A binder for this site on diphthamide biosynthesis protein 3 faces a mixed chemical problem. Acidic and basic side chains lie beside hydrophobic ones, spread over helices, strands and loops, so covering a nonpolar patch can bring the binder close to a charge. The binder here is a nanobody. All structures and binding outcomes below are predictions, with no experimental measurement behind them.

Target sequence: MSVFHDEVEIEDFEYDEETETYSYPCPCGDRFLITREDLENGEDVATCPSCSLIVRVIYDQVRMGSA

Starting nanobody: EVQLVESGGGLVQAGDSLRLSCTASGRTSSILLIAWFRQAPGKEREFVSVIDAIIGKPDYADSVRGRFSISADSAKNTVYLQMNSLKPEDTAVYYCAVSLKYDARLQRREEAYDHWGQGTQVTVSS

Modelled complex:
Amino acid sequence: MSVFHDEVEIEDFEYDEETETYSYPCPCGDRFLITREDLENGEDVATCPSCSLIVRVIYDQVRMGSA
Amino acid sequence: EVQLVESGGGLVQAGDSLRLSCTASGRTSSILLIAWFRQAPGKEREFVSVIDAIIGKPDYADSVRGRFSISADSAKNTVYLQMNSLKPEDTAVYYCAVSLKYDARLQRREEAYDHWGQGTQVTVSS
């Protein structure tokens, strides 16, 4: 059973080009993380490496390509 | 191989609206950025707008922010540029371009884009 701490627009995340990772401040002092690869695969949950909190990531993928 | 076809250009009066379309075909699943650029006579091609295909985040040149809106219909492999409150200064050939690579620092730059359409003319009379 997962309970989201918050729902956060992807636009409010910071992006690190080197690691290709989006991050957002966690109450525990660390950061929620989700990678660009995760988003490409349709994931919408960012997790904190230091605690059990999760946030739902709000974004609207407009990826082309089934043709 | 990706092919892009722009449409929707034309002659309009200042203050009018116009919607451009860019339809992609070929290996479109690799597209990560879709952008509009424009080139006025005697000027260098300039960035207008981009949308990130993965997160759906748009960006705009300052000169068009608040007047132009980029959107996509992924089911139709089509990106739109809604141009409102058009000015004579918006007169240009508008190009659709795509990148198969993502670099947040370069997405406003022509050199980030791998494939280009033929362009569609927009003329705004005063």

Numbering runs sequentially along each chain, without an antibody scheme. In the starting model, the nanobody's CDR1 and nearby framework meet the target's V62–G65 loop. CDR2 reaches that loop and the helical residues I10, E11, R36, L39 and E40, while CDR3 faces target Y15, E17 and R36. Each step mutates the baseline, meaning the best nanobody so far.

## Step 1: Positions 29, 52 and 103

What does S29T/D52N/D103Y do? It comes out far behind in the prediction. In the baseline, the S29 backbone hydrogen-bonds to target R63, D52 forms a salt bridge with target R36, and D103 sits near the similarly charged target E17. The variant cannot be placed reliably, so its contacts are unknown. Losing the charge that pairs with R36 is a plausible cost, though the mutations cannot be separated.

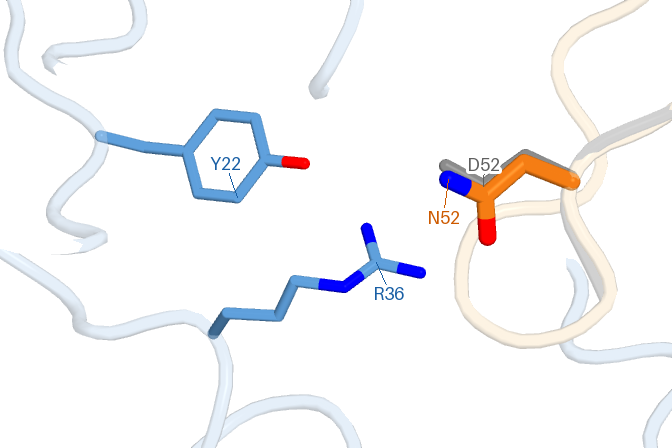
D52N is laid onto the baseline pose near target Y22 and R36, with the old side chain gray, the new one orange and target residues blue. Each close-up shows one of several predicted models, with close polar atoms joined by dashes; the text goes by what most predictions agree on, which may be fewer bonds.

## Step 2: Polar residues in CDR1

How does S29D/I31S fare? It is expected to be a weaker binder. D29 only grazes target R63 and M64, without the backbone hydrogen bond S29 made, and S31 is as marginal a contact as I31 was. New hydrogen bonds to target M64 and D60 appear elsewhere, but the binder's A104 leaves target Y15. Putting an acid near an arginine does not guarantee a salt bridge.

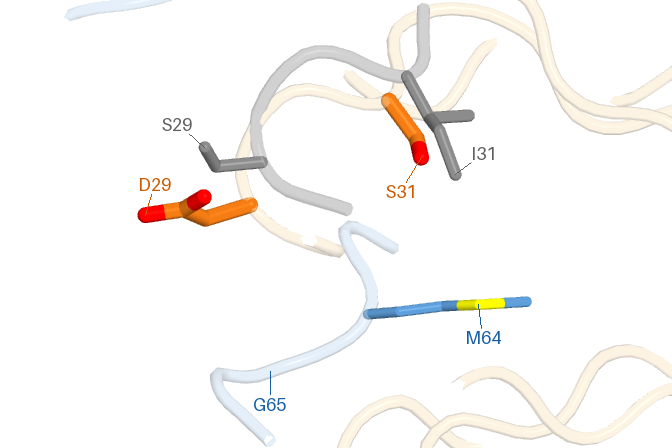
S29D/I31S is shown with target M64 and G65.

## Step 3: Positions 32 and 103

What happens with L32Q/D103S? Predicted affinity is higher, and this becomes the baseline. In CDR1, L32 hardly reached target R36 and E40, whereas Q32 hydrogen-bonds to both, as suits an amide that can donate and accept. In CDR3, S103 replaces a like-charge encounter with target E17 by a hydrogen bond. Both changes make chemical sense, but their shares of the gain are unknown.

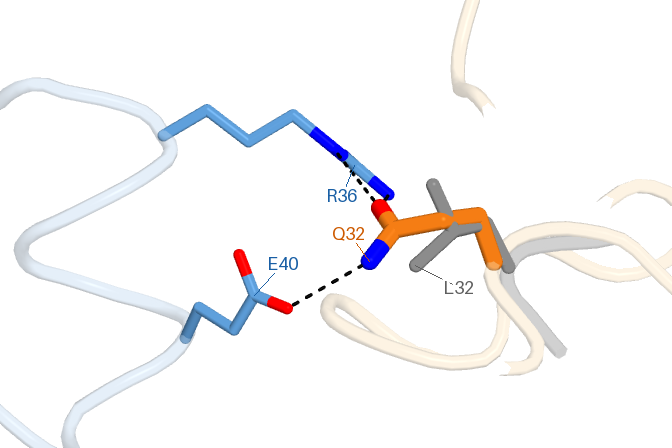
L32Q is shown with target R36 and E40.

## Step 4: An isomer in CDR2

Does I54L matter? The mutation is predicted to be harmful. Leucine rests against target R36, L39 and E40, just as isoleucine did. Nearby, the binder's I55 gains contact with target Y59, while Q32 loses its hydrogen bond to target E40. The two side chains differ only in branching, which suggests that this spot is sensitive to shape.

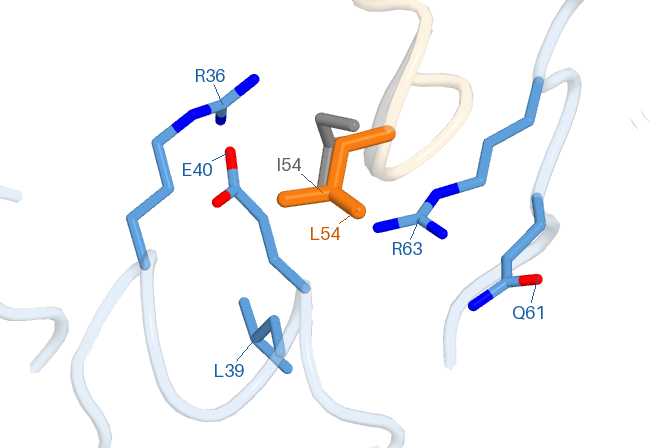
I54L is shown with target R36, L39, E40, Q61 and R63.

## Step 5: A different ring in CDR3

What comes of Y102H? The variant ranks lower. Y102 lay against target Y15 and R36, but the smaller, more polar histidine leaves both and just brushes target E20. Contacts also shift along the target's loop, with gains at M64 and lost backbone hydrogen bonds to R63. Tyrosine's broader ring probably covers the neighboring aromatic and arginine side chains better.

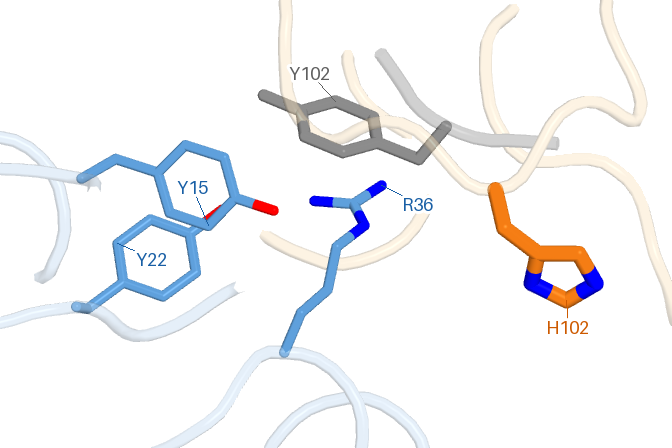
Y102H is shown with target Y15, Y22 and R36.

## Step 6: Positions 52, 55 and 102

Where does D52I/I55T/Y102D land? Its predicted affinity is much lower, and no dependable complex emerges. The mutations remove the acid paired with target R36, the isoleucine against target I10 and the ring against target Y15 and R36. Any of these losses could contribute.

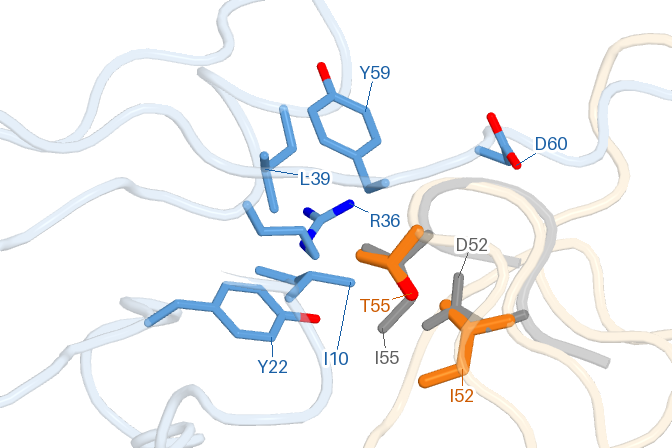
I55T and D52I are shown with target I10, Y22, R36, L39, Y59 and D60.

## Step 7: Positions 54, 103 and 105

How does I54L/S103Y/R105D compare? It ranks far lower. L54 keeps its helical neighbors, though Q32 again loses its bond to target E40. Y103 gives up serine's hydrogen bond to target E17. R105 had a backbone hydrogen bond to the same glutamate, and D105 instead brings a negative charge close to it. Since I54L alone costs less, the CDR3 mutations probably add to the damage.

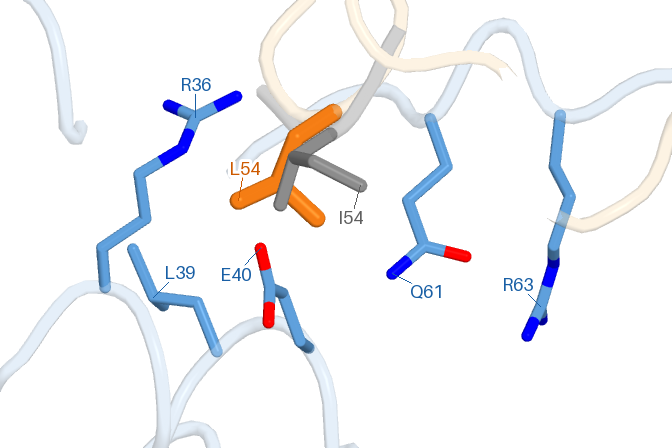
I54L is shown in this variant with target R36, L39, E40, Q61 and R63.

## Step 8: Positions 28, 34 and 109

What is the effect of T28V/I34L/R109S? It comes out ahead in the prediction and is carried forward. V28 keeps threonine's contact with target M64 but has a methyl in place of the hydroxyl, and L34 settles against the methionine that I34 scarcely reached. Position 109 has no lasting target contact either way, and A104 loses its backbone hydrogen bond to target E17. A more hydrophobic setting for M64 may explain the gain, although no mutation is isolated.

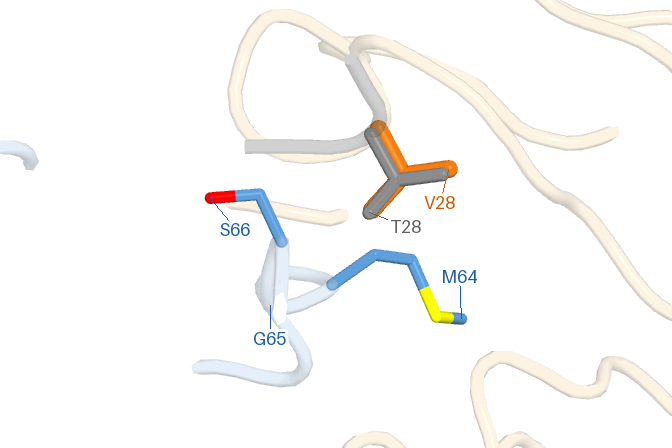
T28V is shown with target M64, G65 and S66.

## Step 9: The CDR2 backbone

What follows from I51G/I55P/G56H? The variant is expected to be a much weaker binder, and its position on the target is uncertain. In the baseline, I51 contacts target V62, I55 contacts target I10, and G56 skims target D60 and V62. Moving glycine and adding proline could reshape CDR2, on top of removing its isoleucines at 51 and 55.

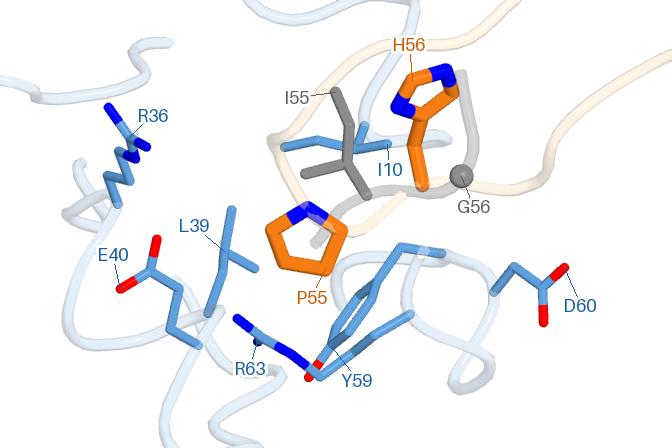
I55P and G56H are shown with target I10, R36, L39, E40, Y59, D60 and R63.

## Step 10: Positions 29 and 54

How does S29T/I54F do? It falls far behind in the prediction. T29 touches target G65 in place of serine's backbone hydrogen bond to target R63. F54 lies against target E40 and R63, leaving the R36 and L39 contacts that isoleucine made. The binder's Q32 also loses its bond to E40, and I51 leaves target V62. The ring may fit poorly against the helix, but S29T could share the blame.

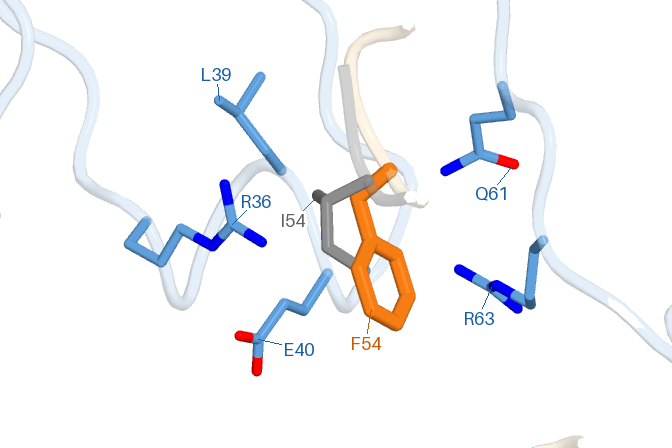
I54F is shown with target R36, L39, E40, Q61 and R63.

## Step 11: Leucine in another background

What does I54L do on the current baseline? Predicted affinity is again lower. Leucine still meets target R36, L39 and E40. This time Q32 keeps its bonds, while S29 loses its backbone hydrogen bond to target R63 and A104 regains one to target E17. The side effects differ from step 4, so no single lost contact explains both results, and a subtle preference for isoleucine's shape seems likelier.

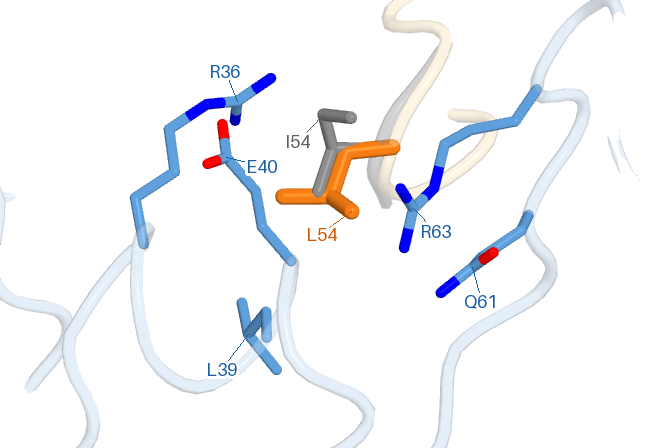
I54L is shown on this baseline with target R36, L39, E40, Q61 and R63.

## Step 12: Positions 29, 51 and 102

How does S29T/I51N/Y102T rank? It ranks much lower, with no trustworthy binding geometry. Small polar residues replace the isoleucine against target V62 and the tyrosine against target Y15 and R36, which probably costs nonpolar contact. S29T alters a residue whose backbone bonded to target R63, but its own effect remains unknown.

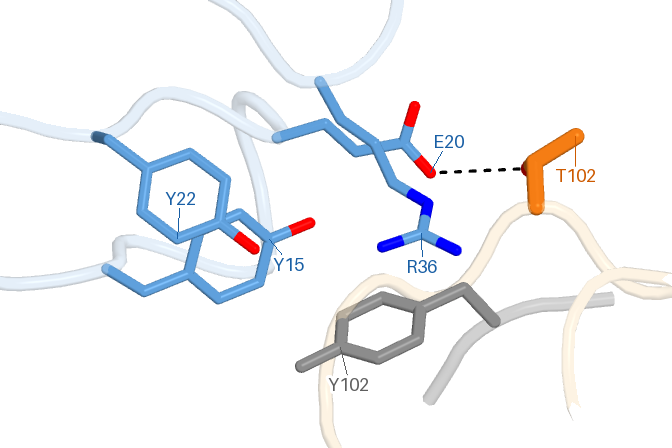
Y102T is shown with target Y15, E20, Y22 and R36.

## Step 13: Neighbors in CDR3

What does Y102L/S103D bring? The pair is predicted to be harmful. L102 preserves tyrosine's contacts with target Y15 and R36, while D103 trades serine's hydrogen bond to target E17 for a like-charge approach. A104 regains its backbone bond to E17. Repulsion is a reasonable explanation, consistent with step 3, though leucine may also be a poorer partner than tyrosine.

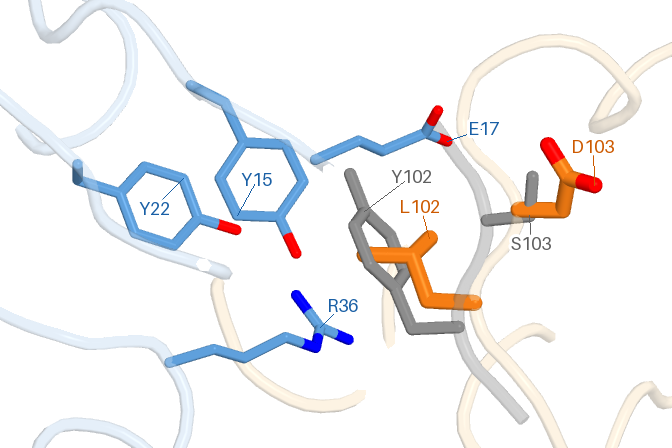
Y102L/S103D is shown with target Y15, E17, Y22 and R36.

## Step 14: Positions 28, 32 and 104

What results from V28T/Q32E/A104P? It is expected to be a weaker binder. T28 hydrogen-bonds to the backbone of target G65, where valine leaned on target M64. Q32 bonded to both target R36 and E40, whereas E32 forms a salt bridge with the arginine but sits near the glutamate's like charge. P104 keeps alanine's contact with target Y15 and adds E17, yet S103 loses its bond to E17. The new salt bridge apparently cannot offset the combined costs.

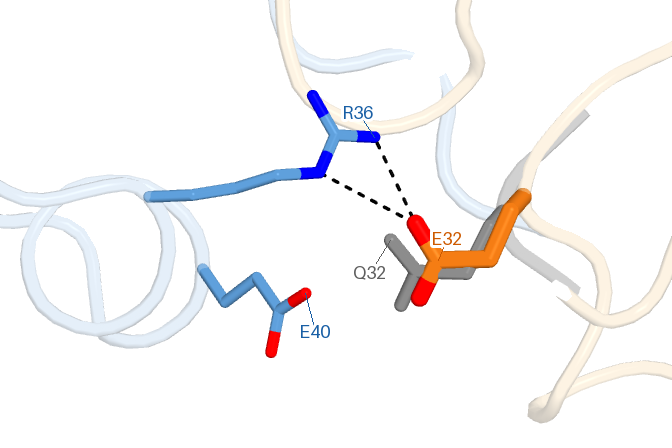
Q32E is shown with target R36 and E40.

## Step 15: Larger residues in CDR2

How does I51F/G56E perform? Predicted affinity is far lower, and the model finds no convincing placement. I51 lay against target V62, and G56 passed lightly by target D60 and V62. Phenylalanine might crowd the valine, while glutamate adds bulk and negative charge near the aspartate, but neither explanation is tested alone.

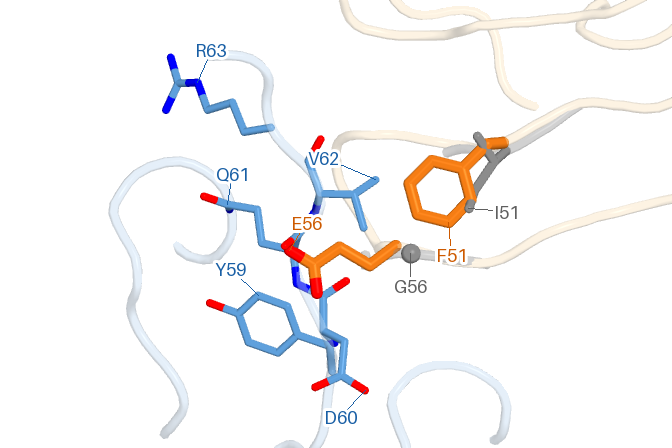
G56E and I51F are laid onto the baseline pose near target Y59, D60, Q61, V62 and R63.

## Step 16: Positions 26, 54 and 102

What happens with G26P/I54A/Y102A? It comes out well behind in the prediction, lacking a reliable bound arrangement. Alanines remove most of the side chains that covered target R36, L39, E40 and Y15, a likely source of the large loss. G26 had no persistent target contact, though proline could alter the shape of CDR1.

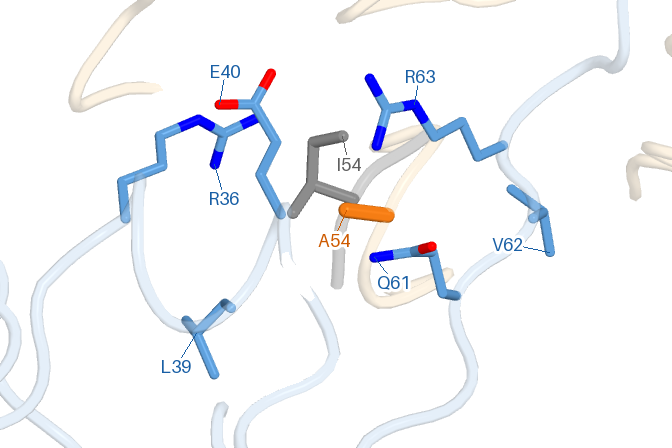
I54A is laid onto the baseline pose near target R36, L39, E40, Q61, V62 and R63.

## Step 17: A ring at position 53

What does A53F change? It is predicted to be helpful and becomes the baseline. F53 keeps alanine's side-chain contact and backbone hydrogen bond with target V62 and extends to target M64. Backbone bonds from positions 29 and 53 to target R63 disappear, as do the L34 contact with M64 and the I51 contact with V62. Meanwhile, framework S74 bonds to the R63 backbone and A104 to target E17. The ring seems to take over nonpolar contacts from its neighbors, and this gain belongs to a single mutation.

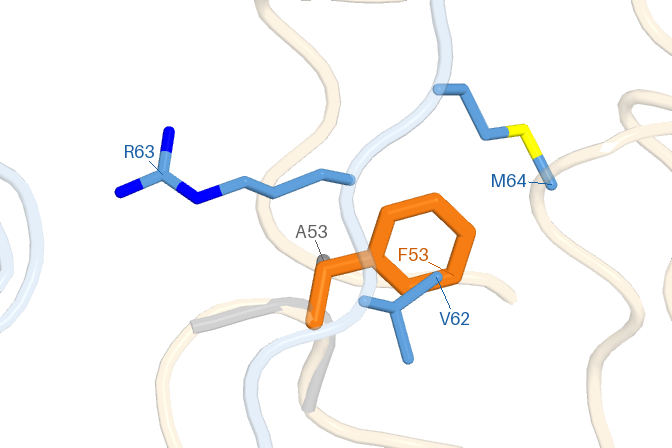
A53F is shown with target V62, R63 and M64.

## What the predictions favor

The best design carries T28V/L32Q/I34L/A53F/D103S/R109S. It ranks far above the starting nanobody, and its interface is predicted with confidence.

Final nanobody: EVQLVESGGGLVQAGDSLRLSCTASGRVSSIQLLAWFRQAPGKEREFVSVIDFIIGKPDYADSVRGRFSISADSAKNTVYLQMNSLKPEDTAVYYCAVSLKYSARLQRSEEAYDHWGQGTQVTVSS

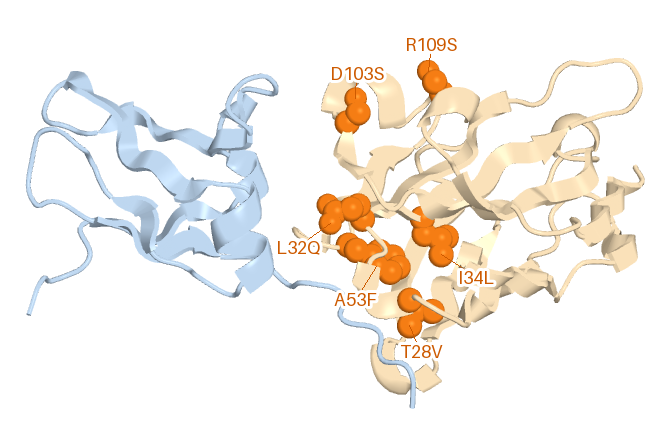
The whole final complex is shown with the target pale blue, the binder pale orange and side chains that differ from the start as orange spheres.

At the target's V62 and M64, the predictions favor hydrophobic cover, most clearly from the binder's F53, accompanied by V28 and framework A72 and N77. Hydrogen bonds from F53, S74 and N77 hold that loop's backbone.

Against target R36, L39 and E40, they favor isoleucine at binder position 54, where even leucine lowers predicted affinity. Neutral Q32 serves both R36 and E40, while D52 supplies the salt bridge to R36. I55 and K57 meet target I10 and E11. In CDR3, the preferred arrangement is tyrosine at 102 against target Y15 and R36, with small, neutral S103 and the backbone of A104 and R105 bonding to target E17.

The predictions argue against acids beside target E17 or E40, shrinking I54 or Y102, and replacing the binder's S29, I51, D52, I55 or G56. Many of these warnings rest on combined mutations, so the firmest lessons are to keep I54 and Y102 and to place phenylalanine at 53.